# Designing a nanobody against a DUF2116 zinc-ribbon protein

The target is a DUF2116 family Zn-ribbon domain-containing protein from Pedobacter frigoris. Its site spans several strands and neighbouring loops and helices, mixing hydrophobic and polar side chains.

Target sequence: MEKLKACFFCSRSIKGRSDKRFCNDLCRSSYNYGIRRRTSMLLISHINCTLTRNRRILDKLITAGHAQVSKEVLLSDGFDFEHYTSVVSESFNTYCFCYDLGYQIIGEEQILLIKKEELSGLNS

Starting nanobody: EVQLVESGGGLVQAGESLRLSCAASGSIGEFYEMGWYRQPPGKQREGVAAIWSDGTERYAESVKGRFAISKANAKNTVYLQMNSLRPEDTAVYYCKVRQLFKLYWGQGTQVTVSS

Predicted structure:
């Protein structure tokens, strides 16, 4: 395979097999490092945005005085039940928090909203 | 602010029954959760039974079939019927209610079950 191809990292011409992608090991290493770093930063940013969105949804409902909502209400607002910052378990109660605001699922469909401060020290 | 008054505790023999009451007064509003917790001697406080606004009831496994929670909404009162009591049920029993986003606890009532 003798066709000239561009290096994926530096864009200079390379010679060799048709599956050759880099001039040398330095170019390969630099390219792979950039890909891995970018992928990690995108994941972390996505998770942070999701947690921030979750907290905003909880804050809106709490501020409006809604102590109990359906699970569907949270889902329709874009709430993501797979992302939280902490879980507090107390007997048959499990609370999930996105920072300082959280929820408890009762039955299969109803959600009780709660502030983390209500569980601090005074609930032992 | 909500105030809770517990009653119905005491000393009983194993196999006997007691009925605990917890009357809530103060701020008017819906109670989203009402329940009973207990603290056995030298142990951490544990949940016993709870009832939520949608009618859901939950019980600790150790009391299922023996204890029954109920509420009288007109009196803002929650009850715990405790049947077939065992020495292991000896504890201080606490009432808990949730109004809006706040949790309120009672002062506790002693239940002692002798063999």
């Amino acid at each position: 395979m003798e066709k000239l191809k561009a290096c994926f990292f530096c864009s200079r011409s390379i010679k060799g097999r048709s599956d050759k992608r880099f001039c040398n090991d330095l170019c390969r290493s630099s390219y792979n490092y950039g890909i891995r770093r970018r992928t990690s930063m995108l994941l972390i940013s996505h998770i942070n945005c999701t947690l921030t969105r979750n907290r905003r949804i909880l804050d809106k409902l709490i501020t409006a005085g809604h102590a109990q909502v359906s699970k569907e209400v949270l889902l329709s607002d874009g709430f993501d039940f797979e992302h939280y910052t902490s879980v507090v378990s107390e007997s048959f109660n499990t609370y999930c928090f996105c920072y300082d605001l959280g929820y408890q699922i009762i039955g299969e469909e109803q959600i009780l909203l709660i502030k983390k401060e209500e569980l601090s020290g005074l609930n032992s | 602010e909500v105030q809770l008054v517990e009653s119905g505790g005491g000393l009983v023999q194993a196999g006997e029954s007691l009925r605990l009451s917890c009357a809530a007064s103060g701020s008017i509003g819906e109670f989203y959760e009402m329940g009973w917790y207990r603290q056995p001697p030298g142990k951490q406080r544990e949940g016993v039974a709870a009832i939520w606004s949608d009618g859901t009831e939950r019980y600790a496994e150790s009391v299922k079939g023996r204890f029954a929670i109920s509420k009288a909404n007109a009196k803002n009162t929650v009850y715990l019927q405790m049947n077939s009591l065992r020495p292991e049920d000896t504890a201080v029993y606490y009432c808990k209610v949730r109004q809006l986003f706040k949790l309120y606890w009672g002062q506790g009532t002693q239940v002692t079950v002798s063999s």

All structures and outcomes here are computed predictions, untested by experiment. Numbering is sequential along each chain, not by an antibody scheme, and residues are the nanobody's unless marked as the target's. Each design modifies the running best, initially the starting nanobody, and is compared with it.

## 1. What do Y32E and R58V do together?

Prediction: They diminish binding in the model. Beforehand, Y32 in CDR1 rests against target A67, Q68 and L112, while R58 in CDR2 lies against target F92 and hydrogen-bonds to its backbone. The variant has no reliable placement, and either substitution could be responsible.

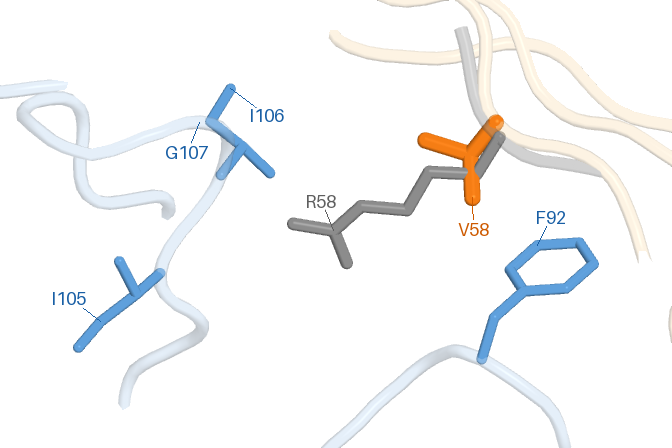
R58V overlaid on the earlier pose near target F92 and I106, with the old side chain gray, the new one orange and target residues blue. Only one of the repeated predictions is pictured each time, with dashes for its possible hydrogen bonds; the discussion ignores those that don't recur across predictions.

## 2. How does Y32F fare with W52H?

Prediction: This design is far less likely to bind, by the model. Y32 loses its hydroxyl, and W52 in CDR2, which spans target F92 and I106, becomes smaller and more polar. Histidine may cover that hydrophobic pair poorly, though no dependable pose emerges to show it.

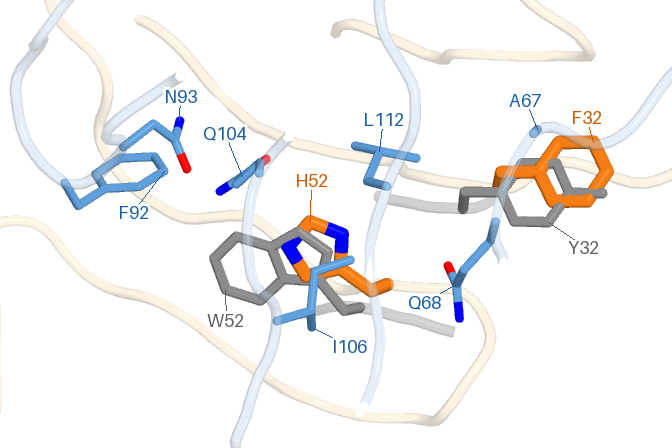
W52H and Y32F with target A67, Q68, F92, I106 and L112.

## 3. What follows from A50F and R98E?

Prediction: The pair is expected to be severely damaging. A50 in CDR2 normally sits against target F92, while R98 in CDR3 contacts target L112 and hydrogen-bonds to the target's L113 backbone. Crowding or charge reversal could explain why the model cannot settle on a pose.

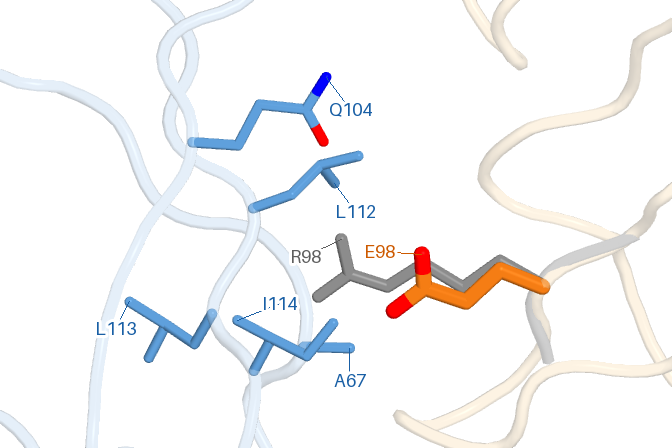
R98E overlaid on the earlier pose near target L112, L113 and I114.

## 4. What about L100Y with F101N?

Prediction: These CDR3 substitutions are tolerated, and the running best stands. F101 nestles among target I62, G65, H66, A67 and L113, whereas N101 only brushes the surface. Y100 settles against target A67, which L100 merely grazes, so one gain may offset the other loss.

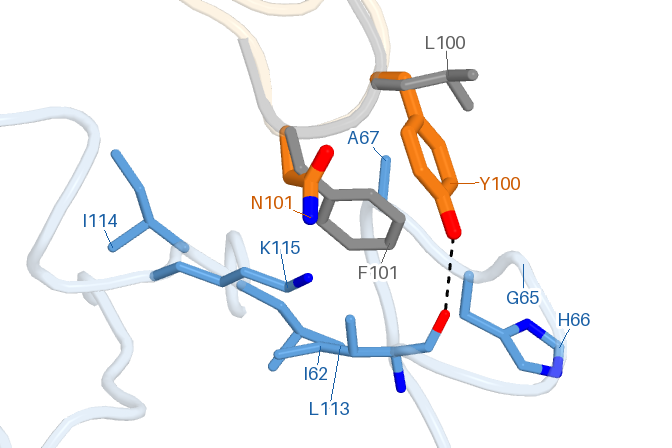
F101N and L100Y with target I62, G65, H66, A67 and L113.

## 5. Does Y59R make a difference?

Prediction: It boosts modelled binding and joins the running best. Y59 in CDR2 has no consistent target contact, and R59 only skims target F92. Nearby D54 gains contact with target I106, so the benefit may come indirectly, from a shift of the loop.

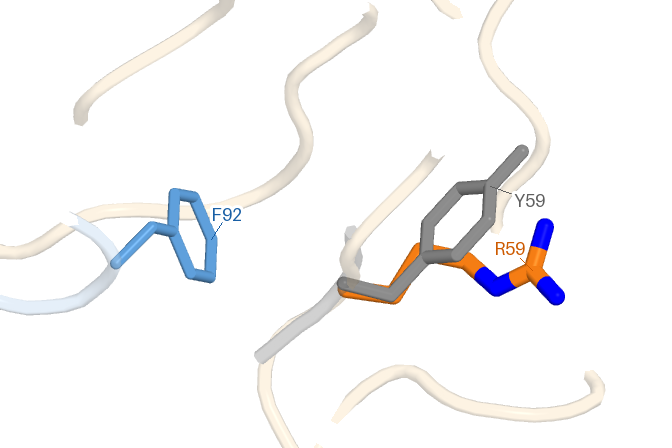
Y59R beside target F92.

## 6. What does R59P do?

Prediction: Computed binding diminishes sharply, so R59 stays. The faint contact with target F92 disappears, while Y37 gains a hydrogen bond and K96 a salt bridge, both to target E90. These contacts do not explain the drop; proline may distort the backbone supporting CDR2.

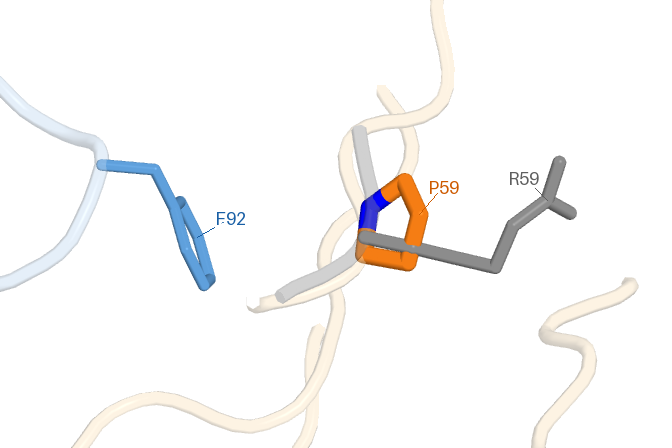
R59P beside target F92.

## 7. How do W52I and S53Q fare?

Prediction: By the model, binding becomes much less likely. W52 ordinarily covers target F92 and I106, and S53 hydrogen-bonds to target Q68. The variant cannot be placed reliably. Isoleucine may lack the necessary breadth, or glutamine may be too long for this spot.

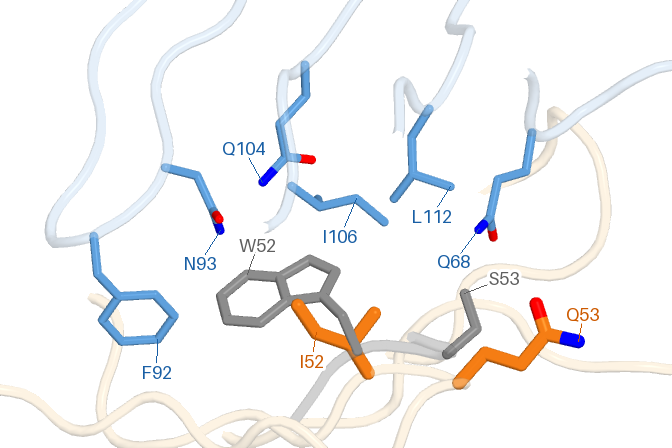
W52I and S53Q with target Q68, F92 and I106.

## 8. What is the effect of R98D?

Prediction: This substitution alone is highly damaging, leaving no trustworthy pose. Arginine's long side chain lies along target L112, and the residue bonds to the target's L113 backbone. A short, negatively charged aspartate probably suits this largely hydrophobic strand poorly.

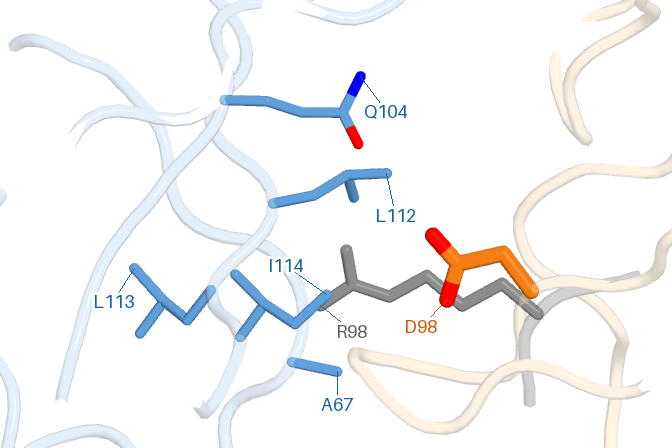
R98D overlaid on the earlier pose near target L112, L113 and I114.

## 9. What happens with R59N and F101L?

Prediction: Expected binding is about the same, and neither is kept. L101 retains target I62, A67 and L113 but gives up target G65 and H66, while Y37 gains contact with target E90. N59 grazes target F92 as arginine does, suggesting that positive charge is dispensable there.

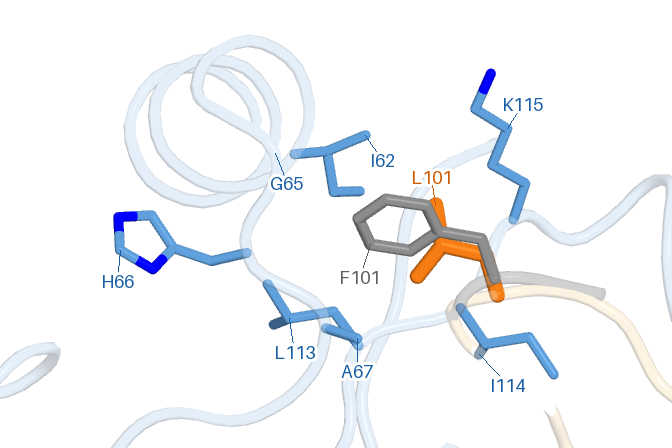
F101L among target I62, G65, H66, A67 and L113.

## 10. What does Y32F do alone?

Prediction: It is tolerated, though not carried forward. Phenylalanine meets the same target A67, Q68 and L112, so the ring appears sufficient without the hydroxyl. This points toward W52H as the likelier problem in design 2.

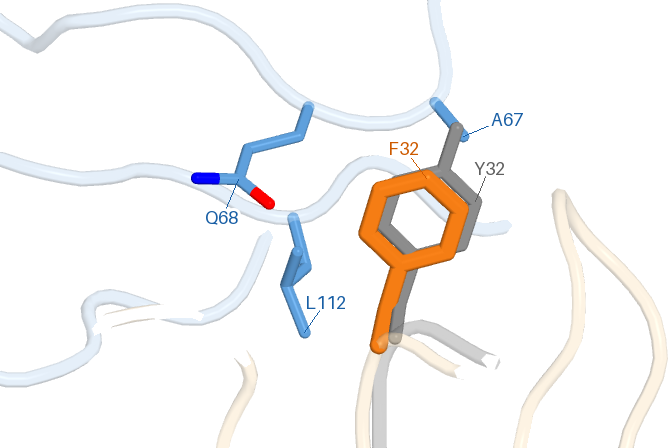
Y32F with target A67, Q68 and L112.

## 11. How does D54N fare with R98Y?

Prediction: The pair is advantageous and becomes the running best. Y98 keeps arginine's contacts with target L112 and L113 and adds target I114. N54 trades packing against target I106 for a hydrogen bond to its backbone, and also meets target Q110.

Elsewhere, T56 reaches target I106, while E33 and K96 hydrogen-bond to target Q104 and N93, respectively. An aromatic ring plausibly suits the hydrophobic strand, but neither substitution can take sole credit.

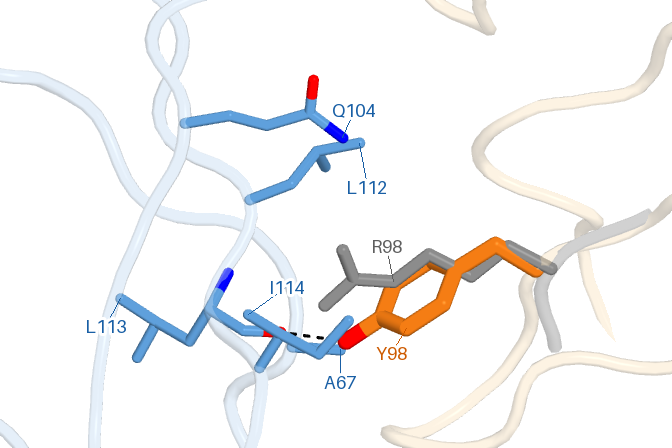
R98Y with target A67, Q104, L112, L113 and I114.

## 12. What comes of S53T?

Prediction: The model finds binding about equally likely, so the running best is unchanged. Threonine retains a hydroxyl and the hydrogen bond to target Q68. Y98 loses its contact with target L112, at no evident cost.

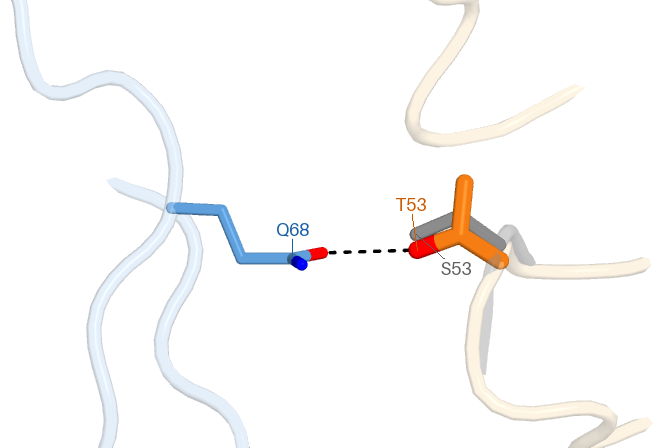
S53T beside target Q68.

## 13. Does K102R change anything?

Prediction: The substitution is neutral, and K102 remains. Lysine in CDR3 lies against target E118 and forms a salt bridge with it. Arginine preserves the bridge, suggesting that either positive side chain serves.

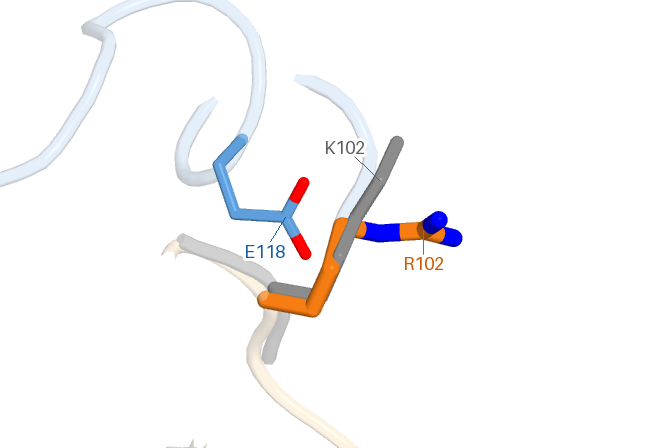
K102R beside target E118.

## 14. What do S53T and L100D do together?

Prediction: They are expected to boost binding, and both enter the running best. The hydrogen bond from position 53 moves from target Q68 to target Q110. L100 grazes target G65 and A67, and D100 only the latter. Y98 leaves target I114 but now rests against target A67 and bonds to its backbone.

Since S53T alone is neutral, the gain seems to need L100D, alone or in combination, perhaps through a repositioning of CDR3.

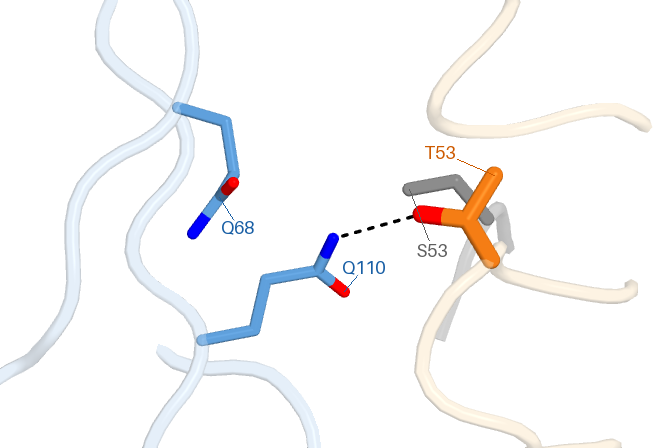
S53T with target Q68 and Q110.

## 15. What follows from R58H and Y98F?

Prediction: Modelled binding falls steeply, with no convincing pose. In the running best, R58 lies against target F92, and Y98 bonds to the backbone of target A67 and L113. Losing tyrosine's hydroxyl or arginine's reach could each be responsible.

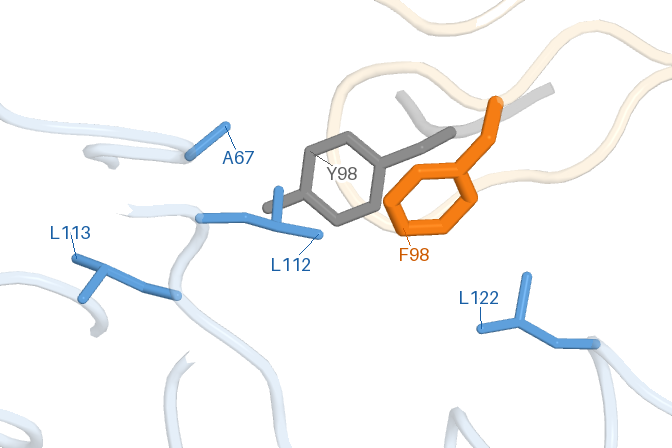
Y98F with target A67, L112, L113 and L122.

## 16. How do T56N and Y98W fare?

Prediction: This design is much less likely to bind, by the model, and is set aside. N56 still meets target I106. W98 contacts target I114 but loses tyrosine's backbone bonds and its packing against target A67 and L112. New hydrogen bonds from T53 to target Q68 and N54 to target Q110 apparently cannot compensate. The bulkier ring is a plausible cause, though it is not tested alone.

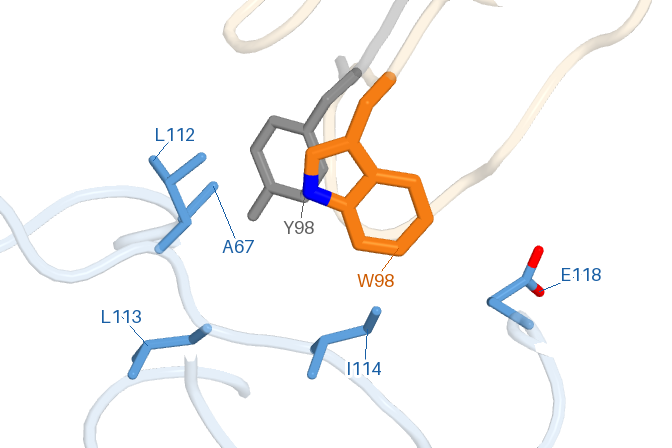
Y98W with target A67, L112, L113, I114 and E118.

## The overall best design

Design 14 is the overall best, carrying S53T, D54N, Y59R, R98Y and L100D. By the model, it is far more likely to bind than the starting nanobody, and its interface is predicted with confidence.

Final sequence: EVQLVESGGGLVQAGESLRLSCAASGSIGEFYEMGWYRQPPGKQREGVAAIWTNGTERRAESVKGRFAISKANAKNTVYLQMNSLRPEDTAVYYCKVYQDFKLYWGQGTQVTVSS

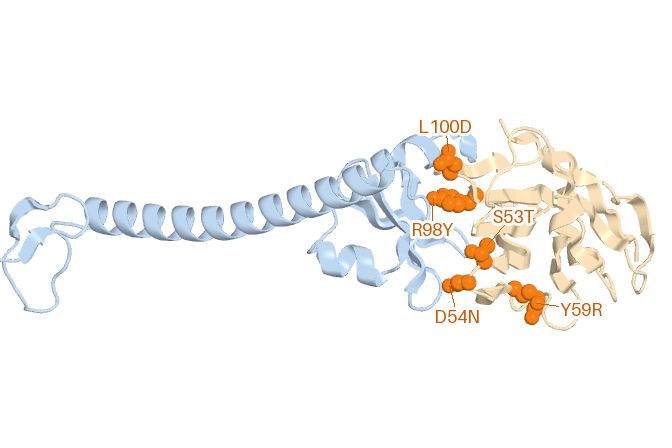
The final complex, with the target pale blue, the nanobody pale orange and side chains that differ from the start as orange spheres.

## What this target wants from a binder

The predictions favor covering two hydrophobic areas. Around target F92 and I106, they favor keeping small A50, broad W52 and long R58, supported by N54 and T56. Around target I62, A67, L112 and L113, they favor an aromatic ring at 32 and tyrosine at 98, which combines packing with backbone hydrogen bonds. F101 also covers this area, but tolerates replacement in the pairs tried.

Polar contacts complete the modelled interface: a small hydroxyl side chain at 53, a positive one at 102 near target E118, E33, Y37 and K96 around target N93, and R45 opposite target E90. Arginine at 59 and aspartate at 100, the latter alongside T53, are favored despite little direct contact.

The predictions argue most directly against proline at 59 and an acidic residue at 98. Paired substitutions also suggest, less certainly, avoiding smaller residues at 52 or 58, bulk at 50 or 53, glutamate at 32, and phenylalanine or tryptophan at 98.